# Fitting a minibinder to a Ralstonia DUF3828 domain

The chemical problem at this site was a mixed surface. The target, a DUF3828 domain-containing protein from Ralstonia (possibly just one domain of it), presented a strand beside helices, with charged groups close to nonpolar ones. A binder covering such a surface has to compensate for each polar group it takes away from water.

Target sequence: MQTIHKPLTIFALLLTQSVYARDAIEHSIAQHASASTGIACPAADSPTFIQKFSEEEPIQKEFTQYTLERLQLDPKSQPEPSTVVRHLHRDQLRFPIIPSEQERANQMLEIQMDSASAGKASVTLTKLDTDYQVRYHFKKNGCWMLERIEDRSL

Starting binder, 69 residues: MTREELRRLAEKFRERGLPARLKDGALYVWYKGIWFRAKPGTPDFEYQLRLIEERLREFERERERERER

Predicted structure:
Amino acid sequence: MQTIHKPLTIFALLLTQSVYARDAIEHSIAQHASASTGIACPAADSPTFIQKFSEEEPIQKEFTQYTLERLQLDPKSQPEPSTVVRHLHRDQLRFPIIPSEQERANQMLEIQMDSASAGKASVTLTKLDTDYQVRYHFKKNGCWMLERIEDRSL
Amino acid sequence: MTREELRRLAEKFRERGLPARLKDGALYVWYKGIWFRAKPGTPDFEYQLRLIEERLREFERERERERER
């Protein structure tokens, strides 16, 4: 009879690193302010940029367009749902604007890079067994930036 | 590209250590939390496949560095 192993999750909560990323970012910003007024691009290629963007809230804050276009369906319009386009300013945005890998796993969300070219890229965020679908559009103009969110969830 | 050729391509990525699947005539390869898509018959297929291959090479370099430590 073969015994099935049960790797129990070791519950060793070493919380000493819970705020580590914020401290590192604050120190990095201070160092760069003394050396230059320019902001370095997080990556030259869209896959690497999107990976960093989704994982790091400071990168989301820095590399989301000042005015973000948000498309959303109005389910109350007749005779069928219509598209509403809003232009959101930075102080109207909530971060994180896209969930991290851990948050996606926790909420049964999946992200796919559904198009990519040298200057444009998009990812689609979906939730299993639902109509939830949000597409994020990125454009490279100097650095990669989030320019538009397309929320077609009903 | 034929369905069989696409299947063999997915197997190539799996053999080299990245999860891969086929869906709706497109190749999907998982790397660091994202499914990367490449669909034959679209204008961007070769570019998309190149991006996926770069992710595979990055994955292999990372494994090599860990073995050297």

All structures and changes in binding described here were computed, not measured. Each candidate was made from the best design so far and compared with it.

## The turn between binder strands 2 and 3

Gly33Tyr: predicted binding deteriorated versus the starting design. The binder's Gly33 had made a backbone hydrogen bond to target Arg104, and with tyrosine the complex could not be modelled confidently. Glycine can adopt backbone angles that strain other residues, which may have mattered in this turn.

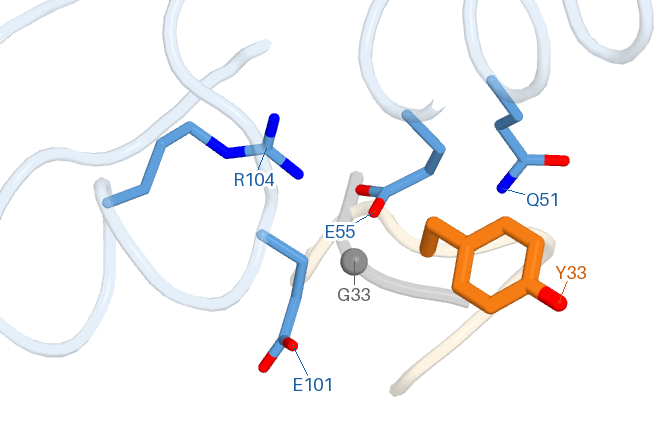
Gly33Tyr near target Gln51, Glu101 and Arg104, with the old residue in gray, the new one in orange and the target's residues in blue. The close-ups each come from a single predicted structure, whose polar contacts are dashed; some don't hold up in repeat predictions, and the text doesn't count them.

Honestly, the Tyr28Ile + Gly33Gln mutant looked like a step backward in the prediction. Tyr28, on binder strand 2, had rested against target Gln112, and the candidate had no reliable placement. The result fitted a need for glycine at 33, but losing the aromatic ring could also have contributed.

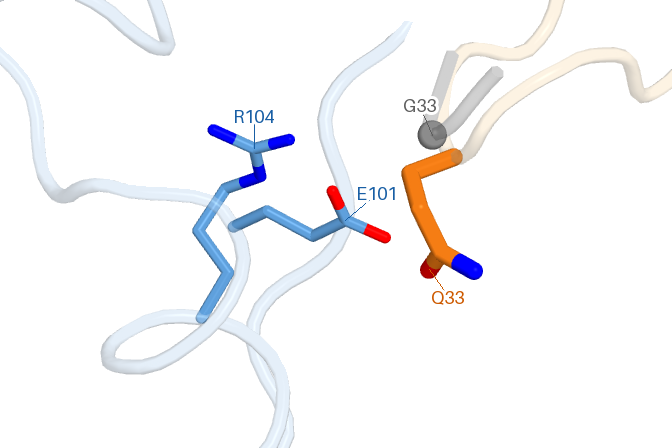
Gly33Gln with target Glu101 and Arg104.

With Lys32Tyr + Leu51Ile, binding was expected to decrease. Binder Lys32 had lain against target Gln51 and hydrogen-bonded to it through the backbone, while Leu51, on binder helix 2, had covered target Pro47. The new arrangement was uncertain, and neither mutation could be blamed individually.

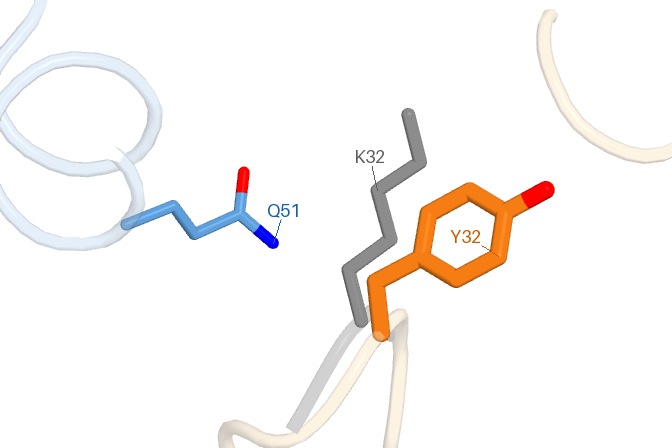
Lys32Tyr beside target Gln51.

## Around target Glu110 and Pro47

Consider Arg21Leu + Leu51Ile. Predicted affinity was lowered, and no dependable complex emerged. Leucine could not replace the salt bridge from Arg21, on binder strand 1, to target Glu110. Isoleucine, branched close to the backbone, might also have fitted Pro47 less well, but it was never tested alone.

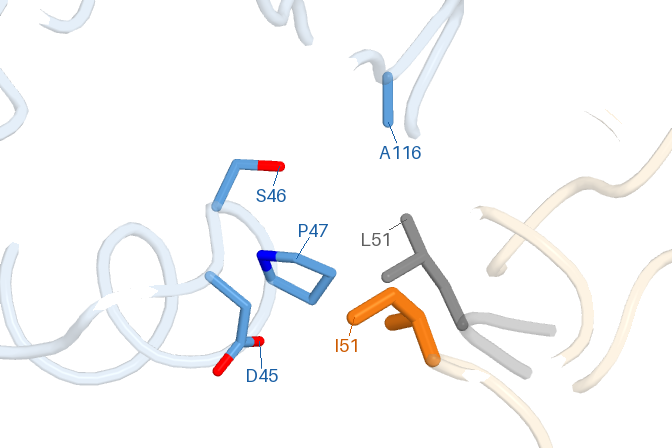
Leu51Ile near target Asp45, Pro47 and Ala116.

The computed effect of Phe36Glu was unfavorable for binding. Phe36, on binder strand 3, had contacted target Pro47 and Met113. The mutant's position was unresolved, but a carboxylate between those nonpolar side chains would probably lose hydration and get little in return.

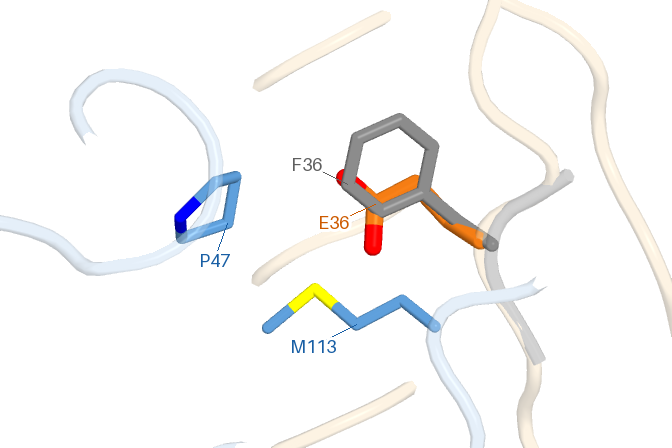
Phe36Glu laid onto the earlier design's pose, with target Pro47 and Met113.

For Arg21Ala, the predicted verdict was a loss, without a trustworthy binding geometry. This single mutation removed the binder's salt bridge partner for target Glu110, suggesting that the long, positive side chain was useful in its own right.

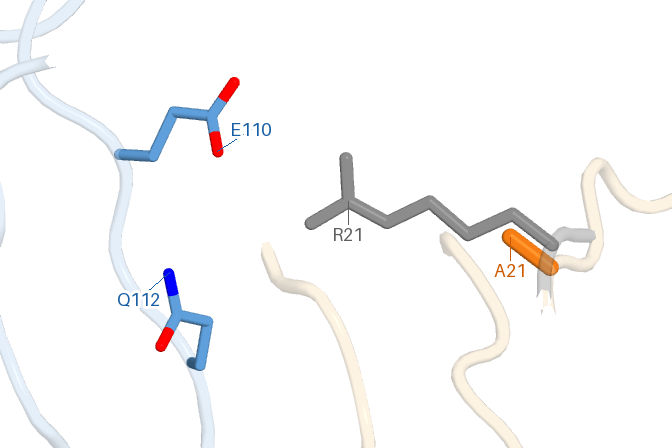
Arg21Ala with target Glu110 and Gln112.

## Binder strand 3 and its flanking loops

Ile34Arg: modelled binding weakened versus the best design so far, still the starting sequence. Ile34, on binder strand 3, had nestled against target Gln51 and Ile111. Arginine gave no convincing complex, plausibly because it was too long and too polar for that space, with target Arg104 also nearby.

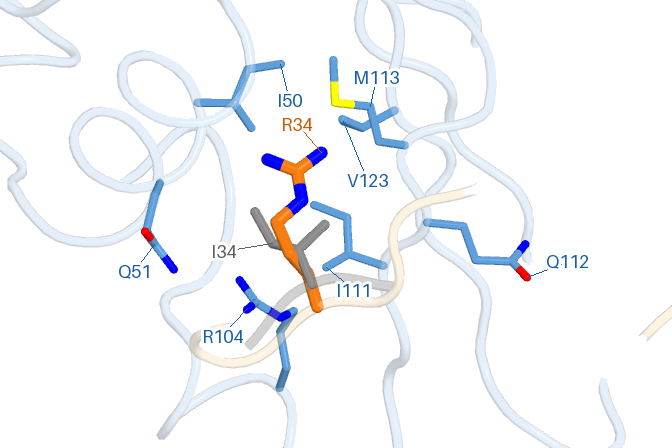
Ile34Arg laid onto the earlier design's pose, among target Ile50, Gln51, Arg104 and Ile111.

The Lys39Asn mutant looked like an improvement in the prediction and became the best design so far. Neither residue at this binder loop position kept a steady contact with the target, so the contacts did not explain the gain.

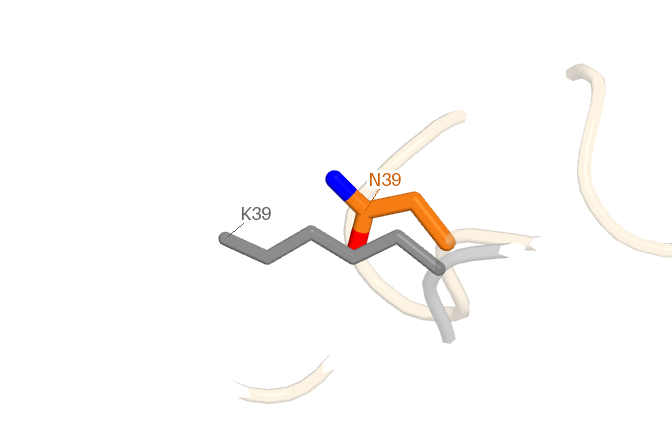
Lys39Asn, with no target residue close enough to be drawn.

Once Ile34Leu was added to the Asn39 design, binding was expected to fall sharply. In that design, binder Ile34 touched target Ile50 as well as Gln51 and Ile111, whereas the leucine version could not be placed with confidence. The two residues are equally large and similarly greasy, so the likely issue was shape, or isoleucine's stronger preference for strands.

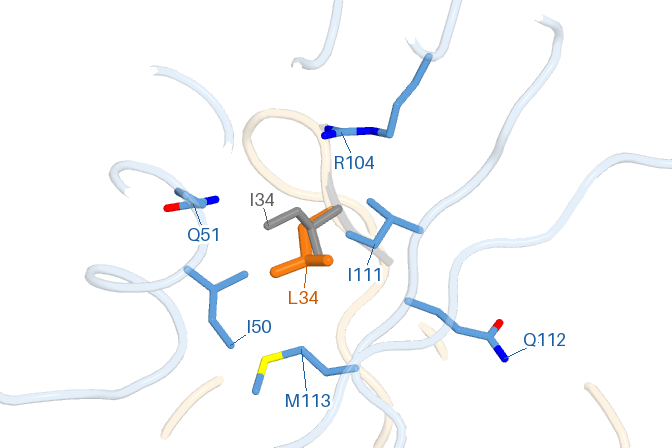
Ile34Leu among target Ile50, Gln51, Ile111 and Met113.

## Facing target Gln51 and Ala116

Take Tyr31Trp + Ile34Leu. Predicted affinity was greatly lowered, and the docking was uncertain. Tyr31, on binder strand 2, had leaned on target Gln51 and made a backbone hydrogen bond to it. Since Ile34Leu alone had already caused a large drop, this candidate said little about tryptophan.

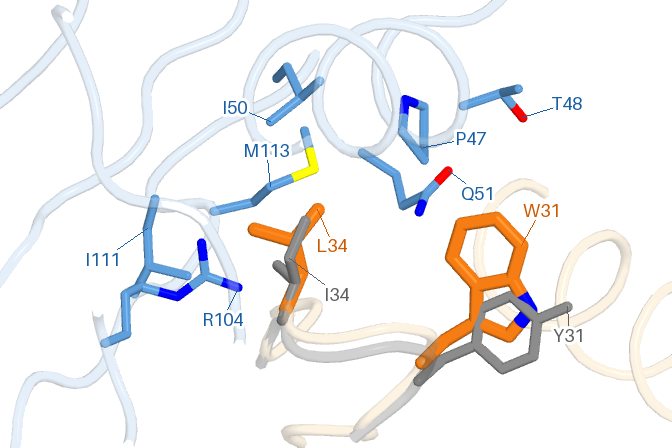
Tyr31Trp + Ile34Leu near target Pro47, Ile50, Gln51 and Ile111.

The computed effect of Tyr31Trp + Gln48Glu was strongly favorable, and both mutations were carried forward alongside Asn39. Binder Trp31 stayed against target Gln51, though the backbone hydrogen bond was gone. On binder helix 2, Gln48 had only grazed target Ser115 and Ala116, while Glu48 settled against Ala116 and hydrogen-bonded to its backbone.

A carboxylate is a good acceptor for a backbone NH, and an indole offers a broader face than a phenol. Either could have helped, and no candidate separated their contributions.

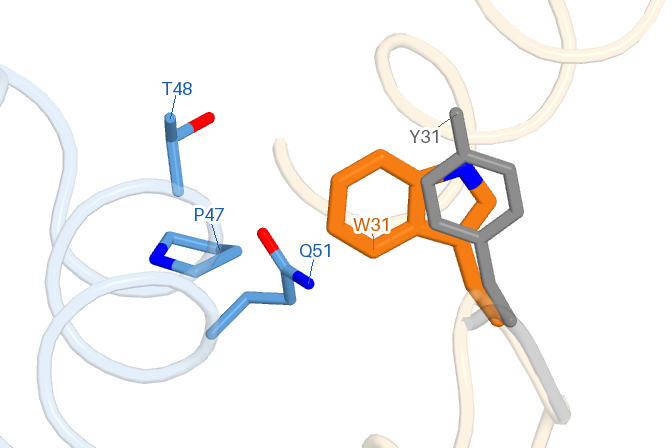
Tyr31Trp with target Pro47, Thr48 and Gln51.

## Target Asp45 and the paired strands

For Arg55Tyr, the predicted verdict was a heavy loss. Arg55, on binder helix 2, had formed a salt bridge with target Asp45 while lying against Pro47. Tyrosine left the binding mode undefined. It lacked the charge, and its rigid ring may have been a poor substitute for a flexible chain.

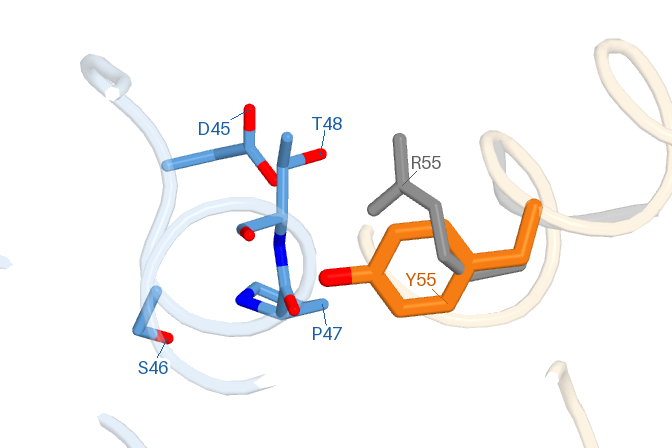
Arg55Tyr laid onto the earlier design's pose, near target Asp45, Pro47 and Thr48.

Trp35Leu: predicted binding deteriorated badly. Trp35, on binder strand 3, had covered target Glu110 and Gln112 and hydrogen-bonded to Glu110. Leucine kept the backbone pairing with target Ile111 and Met113, and still touched Gln112, but lost its hold on Glu110.

The binder also lost the Arg21 salt bridge, Tyr28's contact with Gln112 and Ile34's contact with Ile50. A new hydrogen bond from Arg55 to target Thr48 did not compensate. The indole seemed to organize its neighbors in a way that strand pairing alone could not.

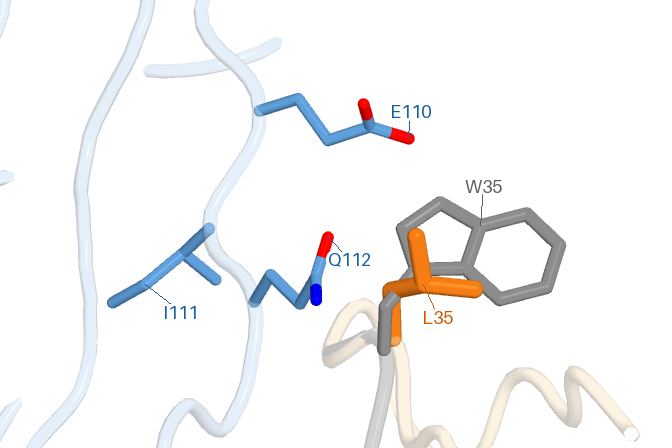
Trp35Leu with target Glu110, Ile111 and Gln112.

Honestly, the Ile34Glu mutant looked like a big step backward in the calculation, with no credible bound structure. It put a charge where binder Ile34 had met target Ile50, Gln51 and Ile111. Together with arginine and leucine, this suggested a space selective for both nonpolar character and shape.

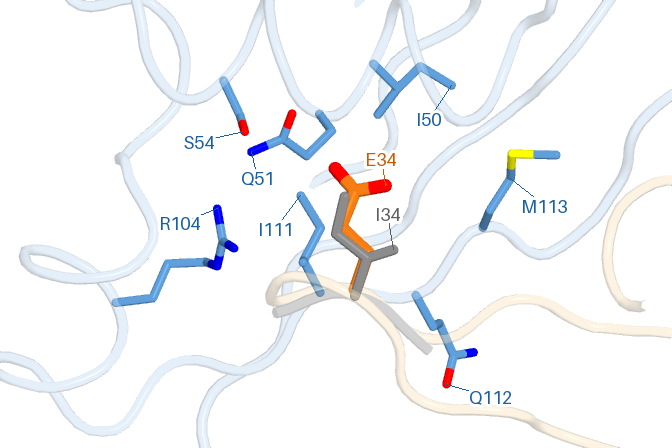
Ile34Glu laid onto the earlier design's pose, among target Ile50, Gln51, Arg104 and Ile111.

## Binder helix 2 and the Pro47 patch

With Glu48Lys, binding was expected to decrease steeply, and the model did not settle on a clear complex. Binder Glu48 had hydrogen-bonded to the backbone of target Ala116, and lysine's ammonium group cannot act as an acceptor. That supported a role for glutamate without showing how much of the earlier paired gain it had supplied.

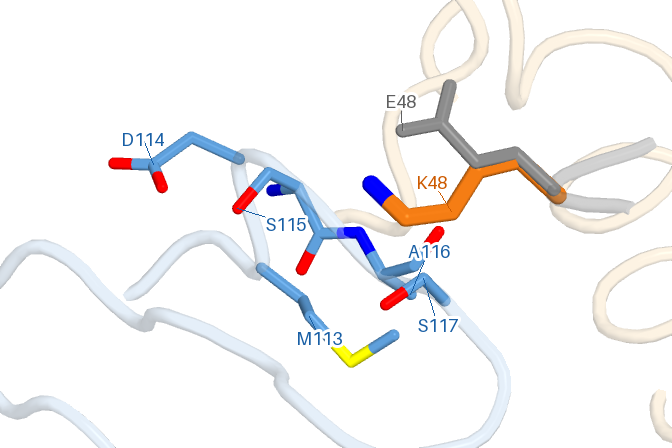
Glu48Lys laid onto the earlier design's pose, near target Asp114, Ser115, Ala116 and Ser117.

Consider Phe36Leu. Predicted affinity was raised, making this the best design so far. Binder Leu36 kept the contacts with target Pro47 and Met113, and Trp31 now reached Pro47 too. Binder Arg37 traded its backbone hydrogen bond with Met113 for packing against that residue. Perhaps the smaller side chain let its neighbors close in while keeping the patch nonpolar, as glutamate could not.

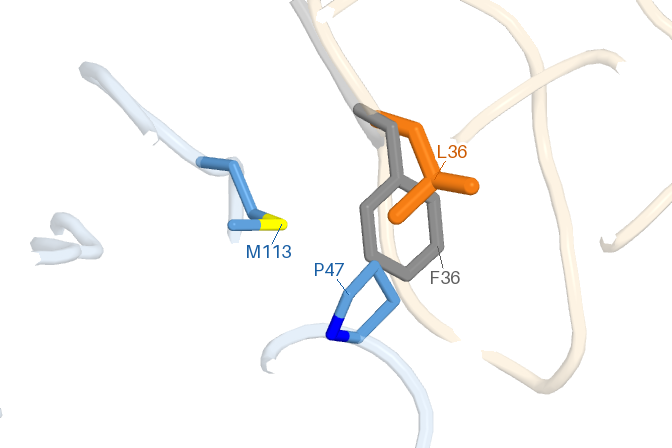
Phe36Leu with target Pro47 and Met113.

The computed effect of Leu51Pro was strongly unfavorable. Binder Pro51 still touched target Pro47, and Ile34 picked up Met113, but Leu36 lost Met113 and Arg55 lost both Asp45 and Pro47. Proline has no backbone NH to donate, so it probably distorted helix 2 and displaced Arg55 one turn along.

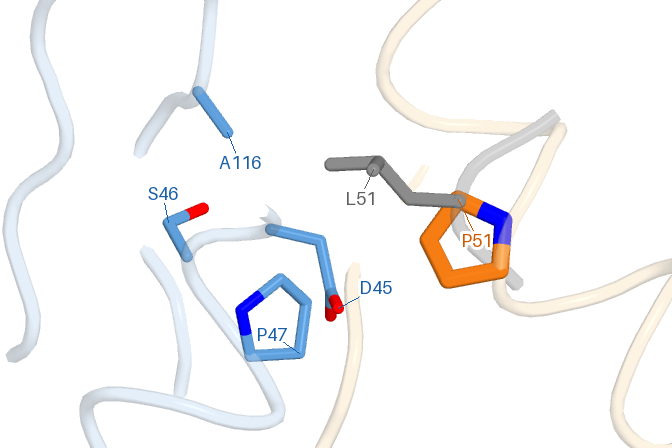
Leu51Pro near target Asp45, Pro47 and Ala116.

For Arg55Glu, the predicted verdict was a loss. Binder Glu55 stayed against target Pro47 and gained a hydrogen bond to Thr48, but the salt bridge with Asp45 became a close approach of two negative charges. Binder Arg37 also lost its packing against Met113. As with tyrosine, the missing positive charge was a likely cause.

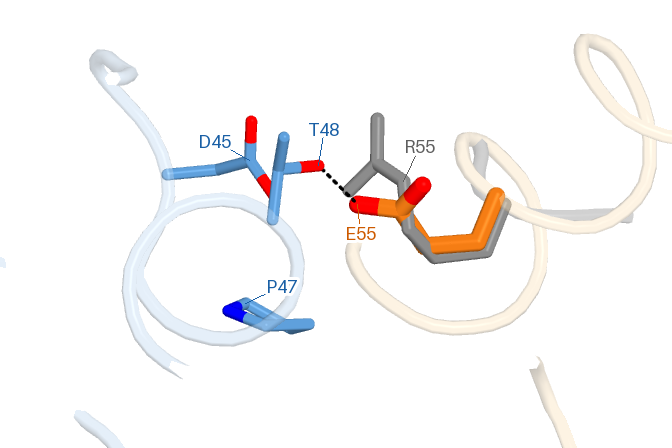
Arg55Glu with target Asp45, Pro47 and Thr48.

## What this target wants from a binder

The best design overall carried Tyr31Trp + Phe36Leu + Lys39Asn + Gln48Glu. It was predicted to bind far better than the starting design, with a confidently modelled interface.

Final sequence: MTREELRRLAEKFRERGLPARLKDGALYVWWKGIWLRANPGTPDFEYELRLIEERLREFERERERERER

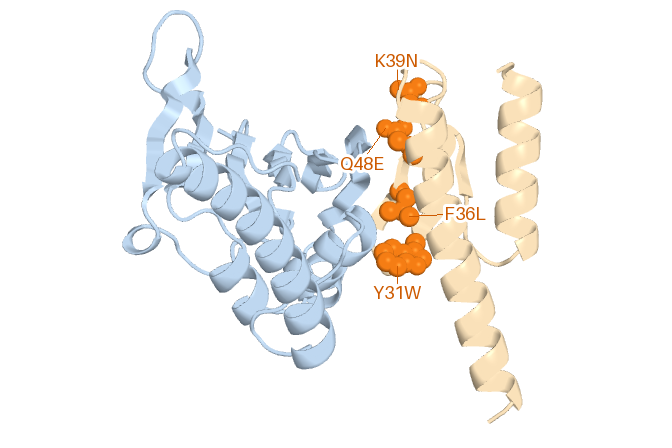
The whole final complex, with the target in pale blue, the binder in pale orange and the side chains that differ from the start as orange spheres.

The predictions favored a binder strand paired with the target's backbone at Ile111 and Met113, with Trp35 covering Glu110 and Gln112. Beside it, they favored Gly33 in the turn, specifically isoleucine at 34, and a nonpolar residue at 36, where leucine beat phenylalanine. Binder Trp31, Leu36 and Leu51 gathered around target Pro47.

The favored polar contacts were binder Arg21 with target Glu110, Arg55 with Asp45, and Glu48 with the Ala116 backbone, although Glu48 and Trp31 were only shown to help as a pair. Asn39 was preferred for reasons that stayed unclear. Binder Tyr28, Lys32, Arg37 and Tyr47 also touched the target but were never mutated alone.

The predictions argued against a charge at binder position 34, glutamate at 36, lysine at 48, proline at 51, shrinking Trp35 and giving up either salt-bridging arginine.